Interviewer: What is the target?

Designer: It is TsaE, a tRNA threonylcarbamoyladenosine biosynthesis protein from Lentisphaerota. The site spans several strands, a helix and nearby loops, with a hydrophobic patch among charged side chains.

Interviewer: The target sequence is: MASQIPFGSVVALHGNLGAGKTVFARGFARGLGVSQVVSSPTFTLVQEYPLKNNKWLYHLDMYRIDNYRAALAFGVDEYFEDKDAVVLVEWAERVAEILPENLFIVNIRRIEDDTREITVEHPAP

The starting antibody Fv is: VH: QVQLQQPGAELVKPGASVKLSCKASGYNSKYYEIHWVKQRPGRGLEWIGRIFVDYGTTAYNEKFKSKATLTVDKPSSTAYMALSSLTSADSAVYYCARTNVLSGGYFAYWGQGTTLTVSS VL: QAVVTQESALTTSPGETVTLTCRSSTGAITADHDLNWVQEKPDHLFTGLIGGVTNRMPGVPARFSGSLIGDKAALTITGGQTEDEAIYFCALYYIGHWVFGGGTKLTVL

Predicted complex (target, then binder):
Amino acid sequence: MASQIPFGSVVALHGNLGAGKTVFARGFARGLGVSQVVSSPTFTLVQEYPLKNNKWLYHLDMYRIDNYRAALAFGVDEYFEDKDAVVLVEWAERVAEILPENLFIVNIRRIEDDTREITVEHPAP
Amino acid sequence: QVQLQQPGAELVKPGASVKLSCKASGYNSKYYEIHWVKQRPGRGLEWIGRIFVDYGTTAYNEKFKSKATLTVDKPSSTAYMALSSLTSADSAVYYCARTNVLSGGYFAYWGQGTTLTVSS
Amino acid sequence: QAVVTQESALTTSPGETVTLTCRSSTGAITADHDLNWVQEKPDHLFTGLIGGVTNRMPGVPARFSGSLIGDKAALTITGGQTEDEAIYFCALYYIGHWVFGGGTKLTVL
């Protein structure tokens, strides 16, 4: 999945607690070539991971952000505009007003026991 | 506040088609889905399908896949459900309800329903 | 093809606590399922109460709570009011579609 998302893209990630968001984020990062341990940056808001060819993975967690104005004060929109990066955003509904038009939306849902459904929405070209 | 507006009633003949509307008003994030639900007396609620308004993508209950077609007119914030080849079994109240695709399935807001009567 | 089962009717009195349940044929309901409780009042007035099994929706009175009891989801009305007389549906997300229970008619005498 990660190799199919072009640089300059923003990926909004949603799932209920325990649905597998952290496992998805780690797999996504490894697919881009990240060797570091990946965890949600709930308290730091942002974690940056350098990739090959001067590209980046930005992992954002908006859980502690009250509204989009607070996110703008922190410079979150600048991450969304970086054409040399892929941005993975948790709790994206907190900043819905500043999300880009070509957003990838990923939902992870538990359906039974050890089975998860992953759905991807993205705009038609 | 968010409101979903539906016409109160539609009367149609068997074999015809009908297009039911659901107009969203108030503050609405563009990241919402409109769901359609059928209610017949004594039969509870049946989920028909949903449409993601911004991208136009749909999902259907297999039972309704040949009966219902979901579309949206983004400028007017209006979702539509077309029902074809109507029979008396299609007589029901049809609701629209809204969820936010960024936060999962919370059916917080419902229209007041359209009563469809299929009668000769 | 999931089947969602609810009590068909329950009776309570003002001030009493009543619990409605919701069972899935596919297995135990857990806190990470997508499950809603919705209220239908006369004349076709639907309101969402609970999402994500336990989360109260905006504007919903605190007397409504969602929980798990064994393998079932539960809606508890603590200190029920006469205006709580309604039909209560649970809805469960299952493999690309939503399944509604048959609804519980709550009578408040």

How should we read the results?

Designer: All structures and binding outcomes here are computational estimates, and none has been measured. Antibody residues carry HC or LC for heavy or light chain, numbered sequentially along each. Unprefixed residues are the target's.

Interviewer: What do HC Y27H and LC T26I do?

Designer: HC Y27 has no steady target contact, and LC T26 only grazes E112. The modelled interaction is essentially unchanged, so the start remains the running best. The histidine also lacks a steady contact and the isoleucine just brushes I111 and E112, so both seem peripheral.

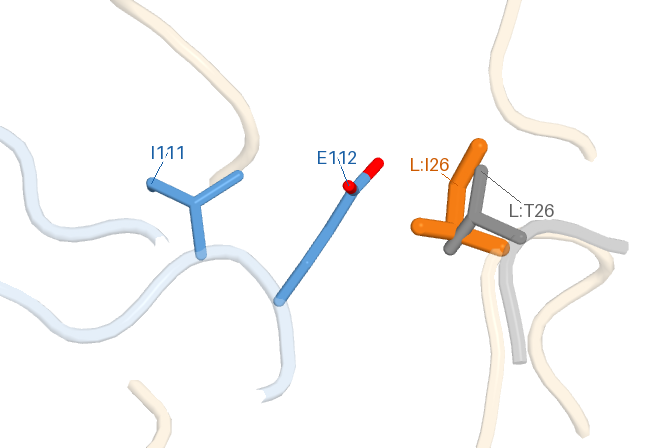
LC T26I beside target I111 and E112, with the old side chain gray, the new one orange and target residues blue. Dashes in these pictures mark polar contacts in a single prediction; the text goes by what most predictions agree on, which may be fewer bonds.

Interviewer: And LC D32L with LC Y93H?

Designer: LC D32 forms a salt bridge with R110 and a backbone hydrogen bond to N16. LC Y93 lies against R109 and hydrogen-bonds to E117. The calculation strongly disfavors this variant and gives no reliable pose. Leucine cannot keep the salt bridge, and histidine may not reach E117, but either could be responsible.

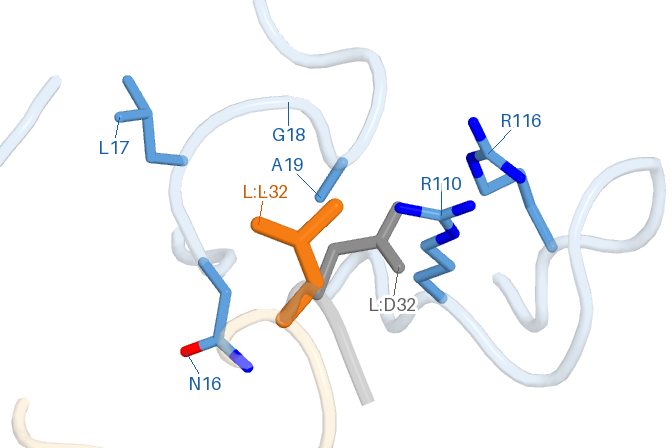
LC D32L with target N16, R110 and R116.

Interviewer: What about HC T57I with LC T26V?

Designer: HC T57 hydrogen-bonds to E121, while LC T26 skims E112. The modelled interaction gets much weaker, and the antibody's placement is uncertain. Losing the hydroxyl that serves E121 is the likelier cause, though it isn't isolated.

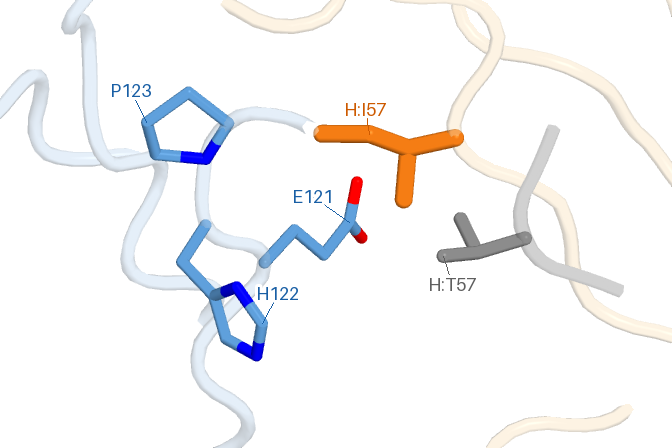
HC T57I with target E121, H122 and P123.

Interviewer: How do HC Y31W and LC G96Q fare?

Designer: HC Y31, in CDR-H1, rests on the hydrophobic patch of A96, L99, L103 and I105. The LC G96 backbone hydrogen-bonds to E117. Here the modelled interaction gets stronger, and both mutations enter the running best.

Tryptophan covers the patch and adds a hydrogen bond to the A96 backbone, while glutamine keeps the E117 bond. The pose shifts, costing backbone bonds from HC V101 to N107 and from HC L102 and HC S103 to H14. A larger ring with its own donor plausibly suits the patch, but the gain belongs to the pair.

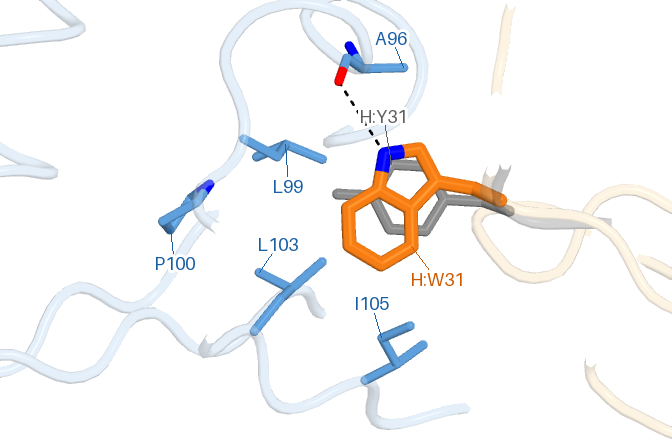
HC Y31W with target A96, L99, L103 and I105.

Interviewer: What happens with HC L102R and HC S103T?

Designer: In CDR-H3, HC L102 sits against E93, A96, L99 and I105, and HC S103 lightly touches H14, E93 and N107. This pair is heavily disfavored by the calculation. No dependable pose emerges. Arginine's charge may be costly on that largely hydrophobic surface despite E93, and threonine's branching could also matter.

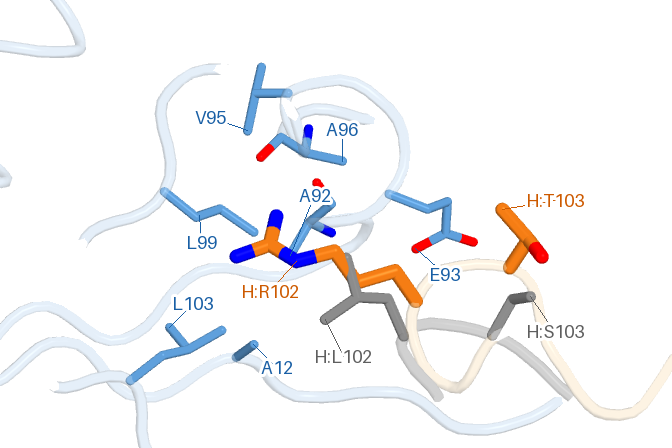
HC L102R and HC S103T, overlaid on the earlier pose, with target E93, A96 and L99.

Interviewer: And HC L102F with LC Y94G?

Designer: HC L102 has those same contacts, while LC Y94 leans on I111 and hydrogen-bonds to E112. The modelled interaction gets weaker. In a shifted pose, phenylalanine stays on the patch and makes a backbone bond to H14, and LC H33 gains a bond to the I111 backbone. Glycine, however, hardly reaches I111 and loses the E112 bond, which may outweigh those gains.

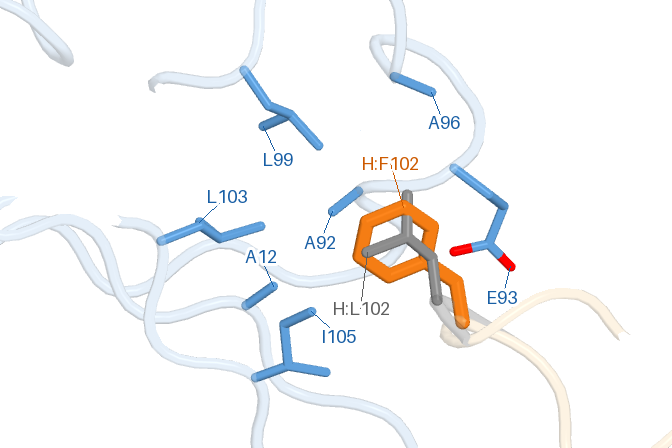
HC L102F with target E93, L99, L103 and I105.

Interviewer: What of LC T26Y with LC Y93E?

Designer: LC T26 grazes E112. In the running best, LC Y93 contacts R109, I111 and E117, still hydrogen-bonding to E117. The calculation sharply disfavors the variant, leaving no trustworthy contacts to read. Glutamate removes the ring and would put a negative charge near E117, a plausible penalty.

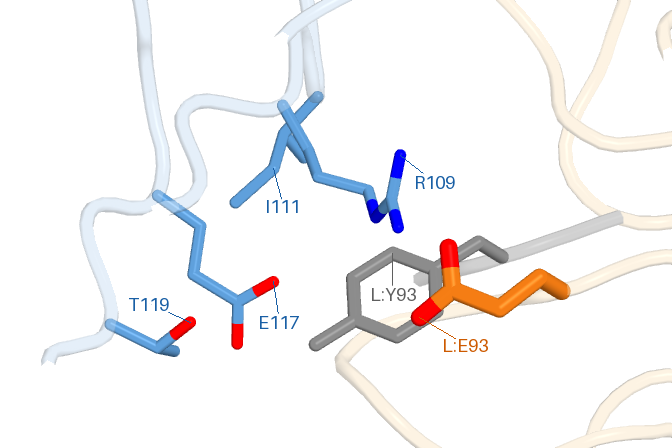
LC Y93E with target R109, I111, E117 and T119.

Interviewer: How about HC K30R with LC Y93L?

Designer: HC K30 forms a salt bridge with E101, and LC Y93 sits as before. The modelled interaction becomes far weaker, with no settled pose. Arginine keeps the positive charge, so suspicion falls on leucine, which lacks tyrosine's flat ring and hydroxyl.

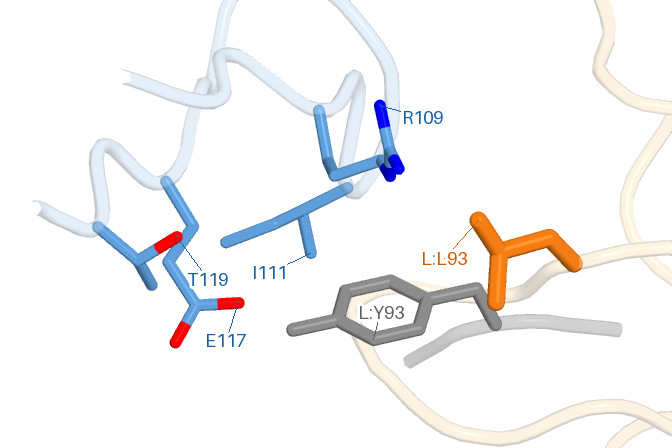
LC Y93L with target R109, I111, E117 and T119.

Interviewer: And LC Y93E with LC Q96N?

Designer: Both old residues hydrogen-bond to E117, tyrosine through its side chain and glutamine through its backbone. The variant is strongly disfavored by the calculation and cannot be placed reliably. Asparagine could in principle keep a backbone bond, which points toward the missing tyrosine.

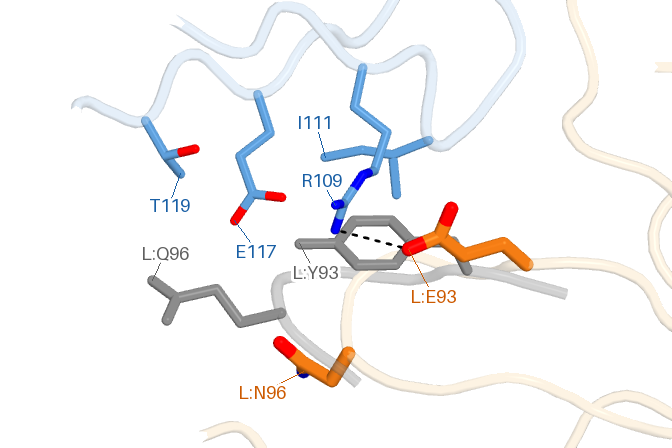
LC Y93E and LC Q96N with target R109, I111, E117 and T119.

Interviewer: What does HC F52T do?

Designer: HC F52, in CDR-H2, presses against I105 and E121. With threonine, the modelled interaction gets weaker. The small side chain only brushes E121. As the pose shifts, HC Y55 meets I105, HC T57 settles against E121 and HC V101 regains its N107 bond, apparently without making up for the ring.

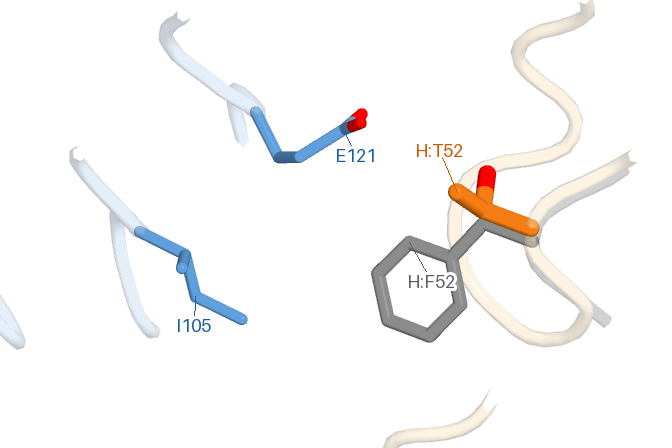
HC F52T with target I105 and E121.

Interviewer: What about LC Y93E with LC Q96I?

Designer: These replace the tyrosine lying across R109, I111 and E117 and the glutamine whose backbone bonds to E117. The modelled interaction is much weaker, and the pose is unresolved. Histidine, leucine and glutamate at LC 93 all accompany large losses, suggesting that tyrosine's ring and hydroxyl matter, although each comes with another mutation.

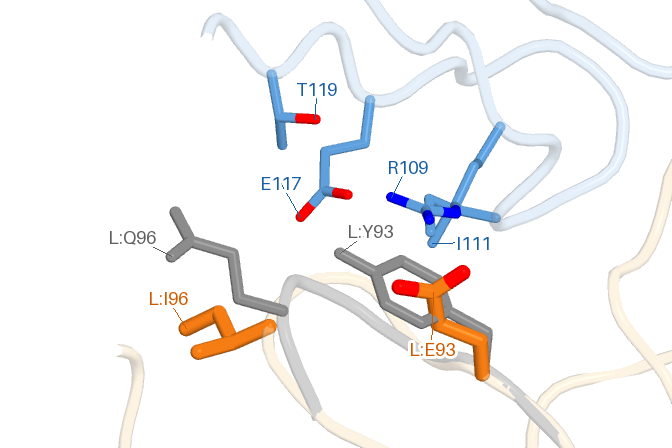
LC Y93E and LC Q96I, overlaid on the earlier pose, with target R109, I111 and E117.

Interviewer: And LC T30A?

Designer: LC T30, in CDR-L1, hydrogen-bonds to R110 in the starting design but has no steady contact in the running best. The calculation favors alanine, which is carried forward. It nestles against R110, and hydrogen bonds appear from HC Y55 to the E101 backbone, from the HC V101 backbone to N107, and from LC H33 to the I111 backbone. Trimming an idle side chain may let the loops seat better.

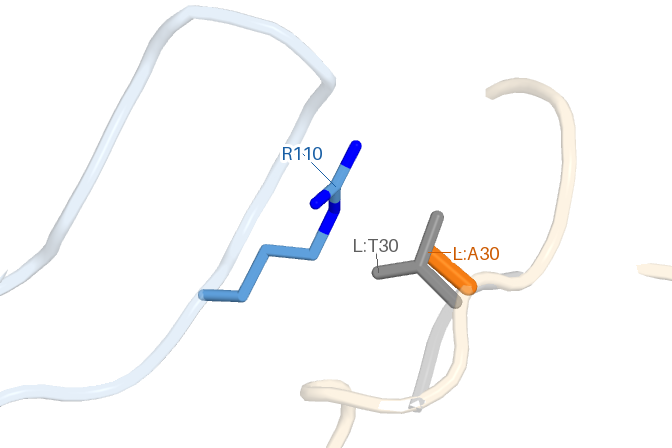
LC T30A with target R110.

Interviewer: How does HC R50Y fare?

Designer: HC R50 forms a salt bridge with E121. The modelled interaction gets far weaker, and no convincing pose remains. HC E33 also lies near E121, so removing the positive charge probably both breaks the bridge and leaves a repulsion unbalanced.

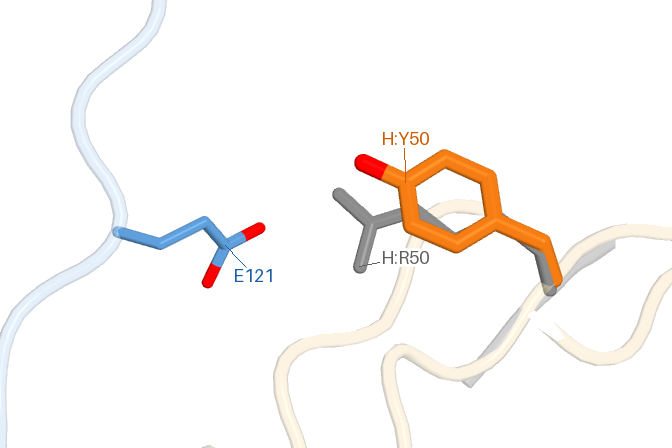
HC R50Y, overlaid on the earlier pose, with target E121.

Interviewer: What happens with LC A31E and LC I95F?

Designer: LC A31 makes no steady contact, and LC I95, in CDR-L3, rests on I111. The pair is favored by the calculation and joins the running best. Phenylalanine spans I111, T115 and E117, and LC Q96 now meets T119, though LC D32 loses a salt bridge with R116. Broader packing is the likely reason, but the glutamate could contribute despite having no steady contact.

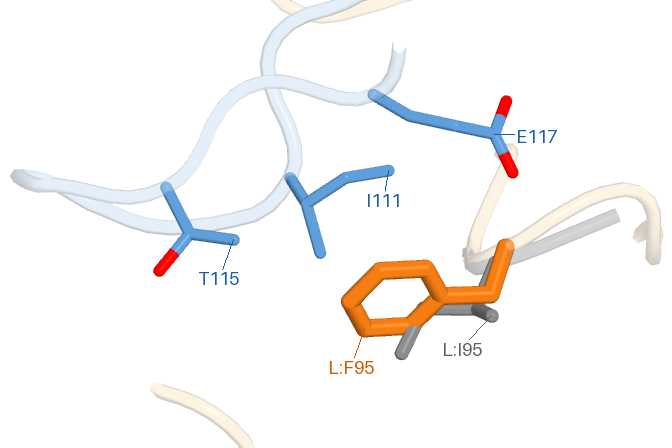
LC I95F with target I111, T115 and E117.

Interviewer: Which design is best overall?

Designer: The one carrying HC Y31W, LC T30A, LC A31E, LC I95F and LC G96Q. Its modelled interaction is far stronger than the start's, and its interface is confidently predicted.

Its sequence is: VH: QVQLQQPGAELVKPGASVKLSCKASGYNSKWYEIHWVKQRPGRGLEWIGRIFVDYGTTAYNEKFKSKATLTVDKPSSTAYMALSSLTSADSAVYYCARTNVLSGGYFAYWGQGTTLTVSS VL: QAVVTQESALTTSPGETVTLTCRSSTGAIAEDHDLNWVQEKPDHLFTGLIGGVTNRMPGVPARFSGSLIGDKAALTITGGQTEDEAIYFCALYYFQHWVFGGGTKLTVL

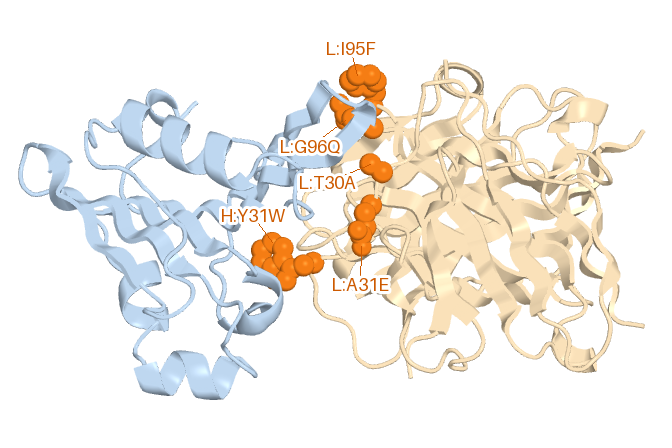
The whole final complex, with the target pale blue, the binder pale orange and side chains that differ from the start as orange spheres.

Interviewer: So what does this target want from a binder?

Designer: The predictions favor hydrophobic cover over A96, L99, L103 and I105, from tryptophan at HC 31, phenylalanine at HC 52 and leucine at HC 102. Around I111 and E117 they favor aromatics, with tyrosines at LC 93 and LC 94 and phenylalanine at LC 95, and beside R110 a small residue at LC 30.

Favored designs also keep partners for the target's charges: HC R50 and HC T57 for E121, HC K30 for E101, LC D32 for R110 and LC D34 for R109. The predictions argue against shrinking HC F52 or swapping HC R50's charge for tyrosine. With less certainty, since the mutations come in pairs, they also argue against replacing either LC tyrosine, turning polar partners hydrophobic or putting a charge at HC 102.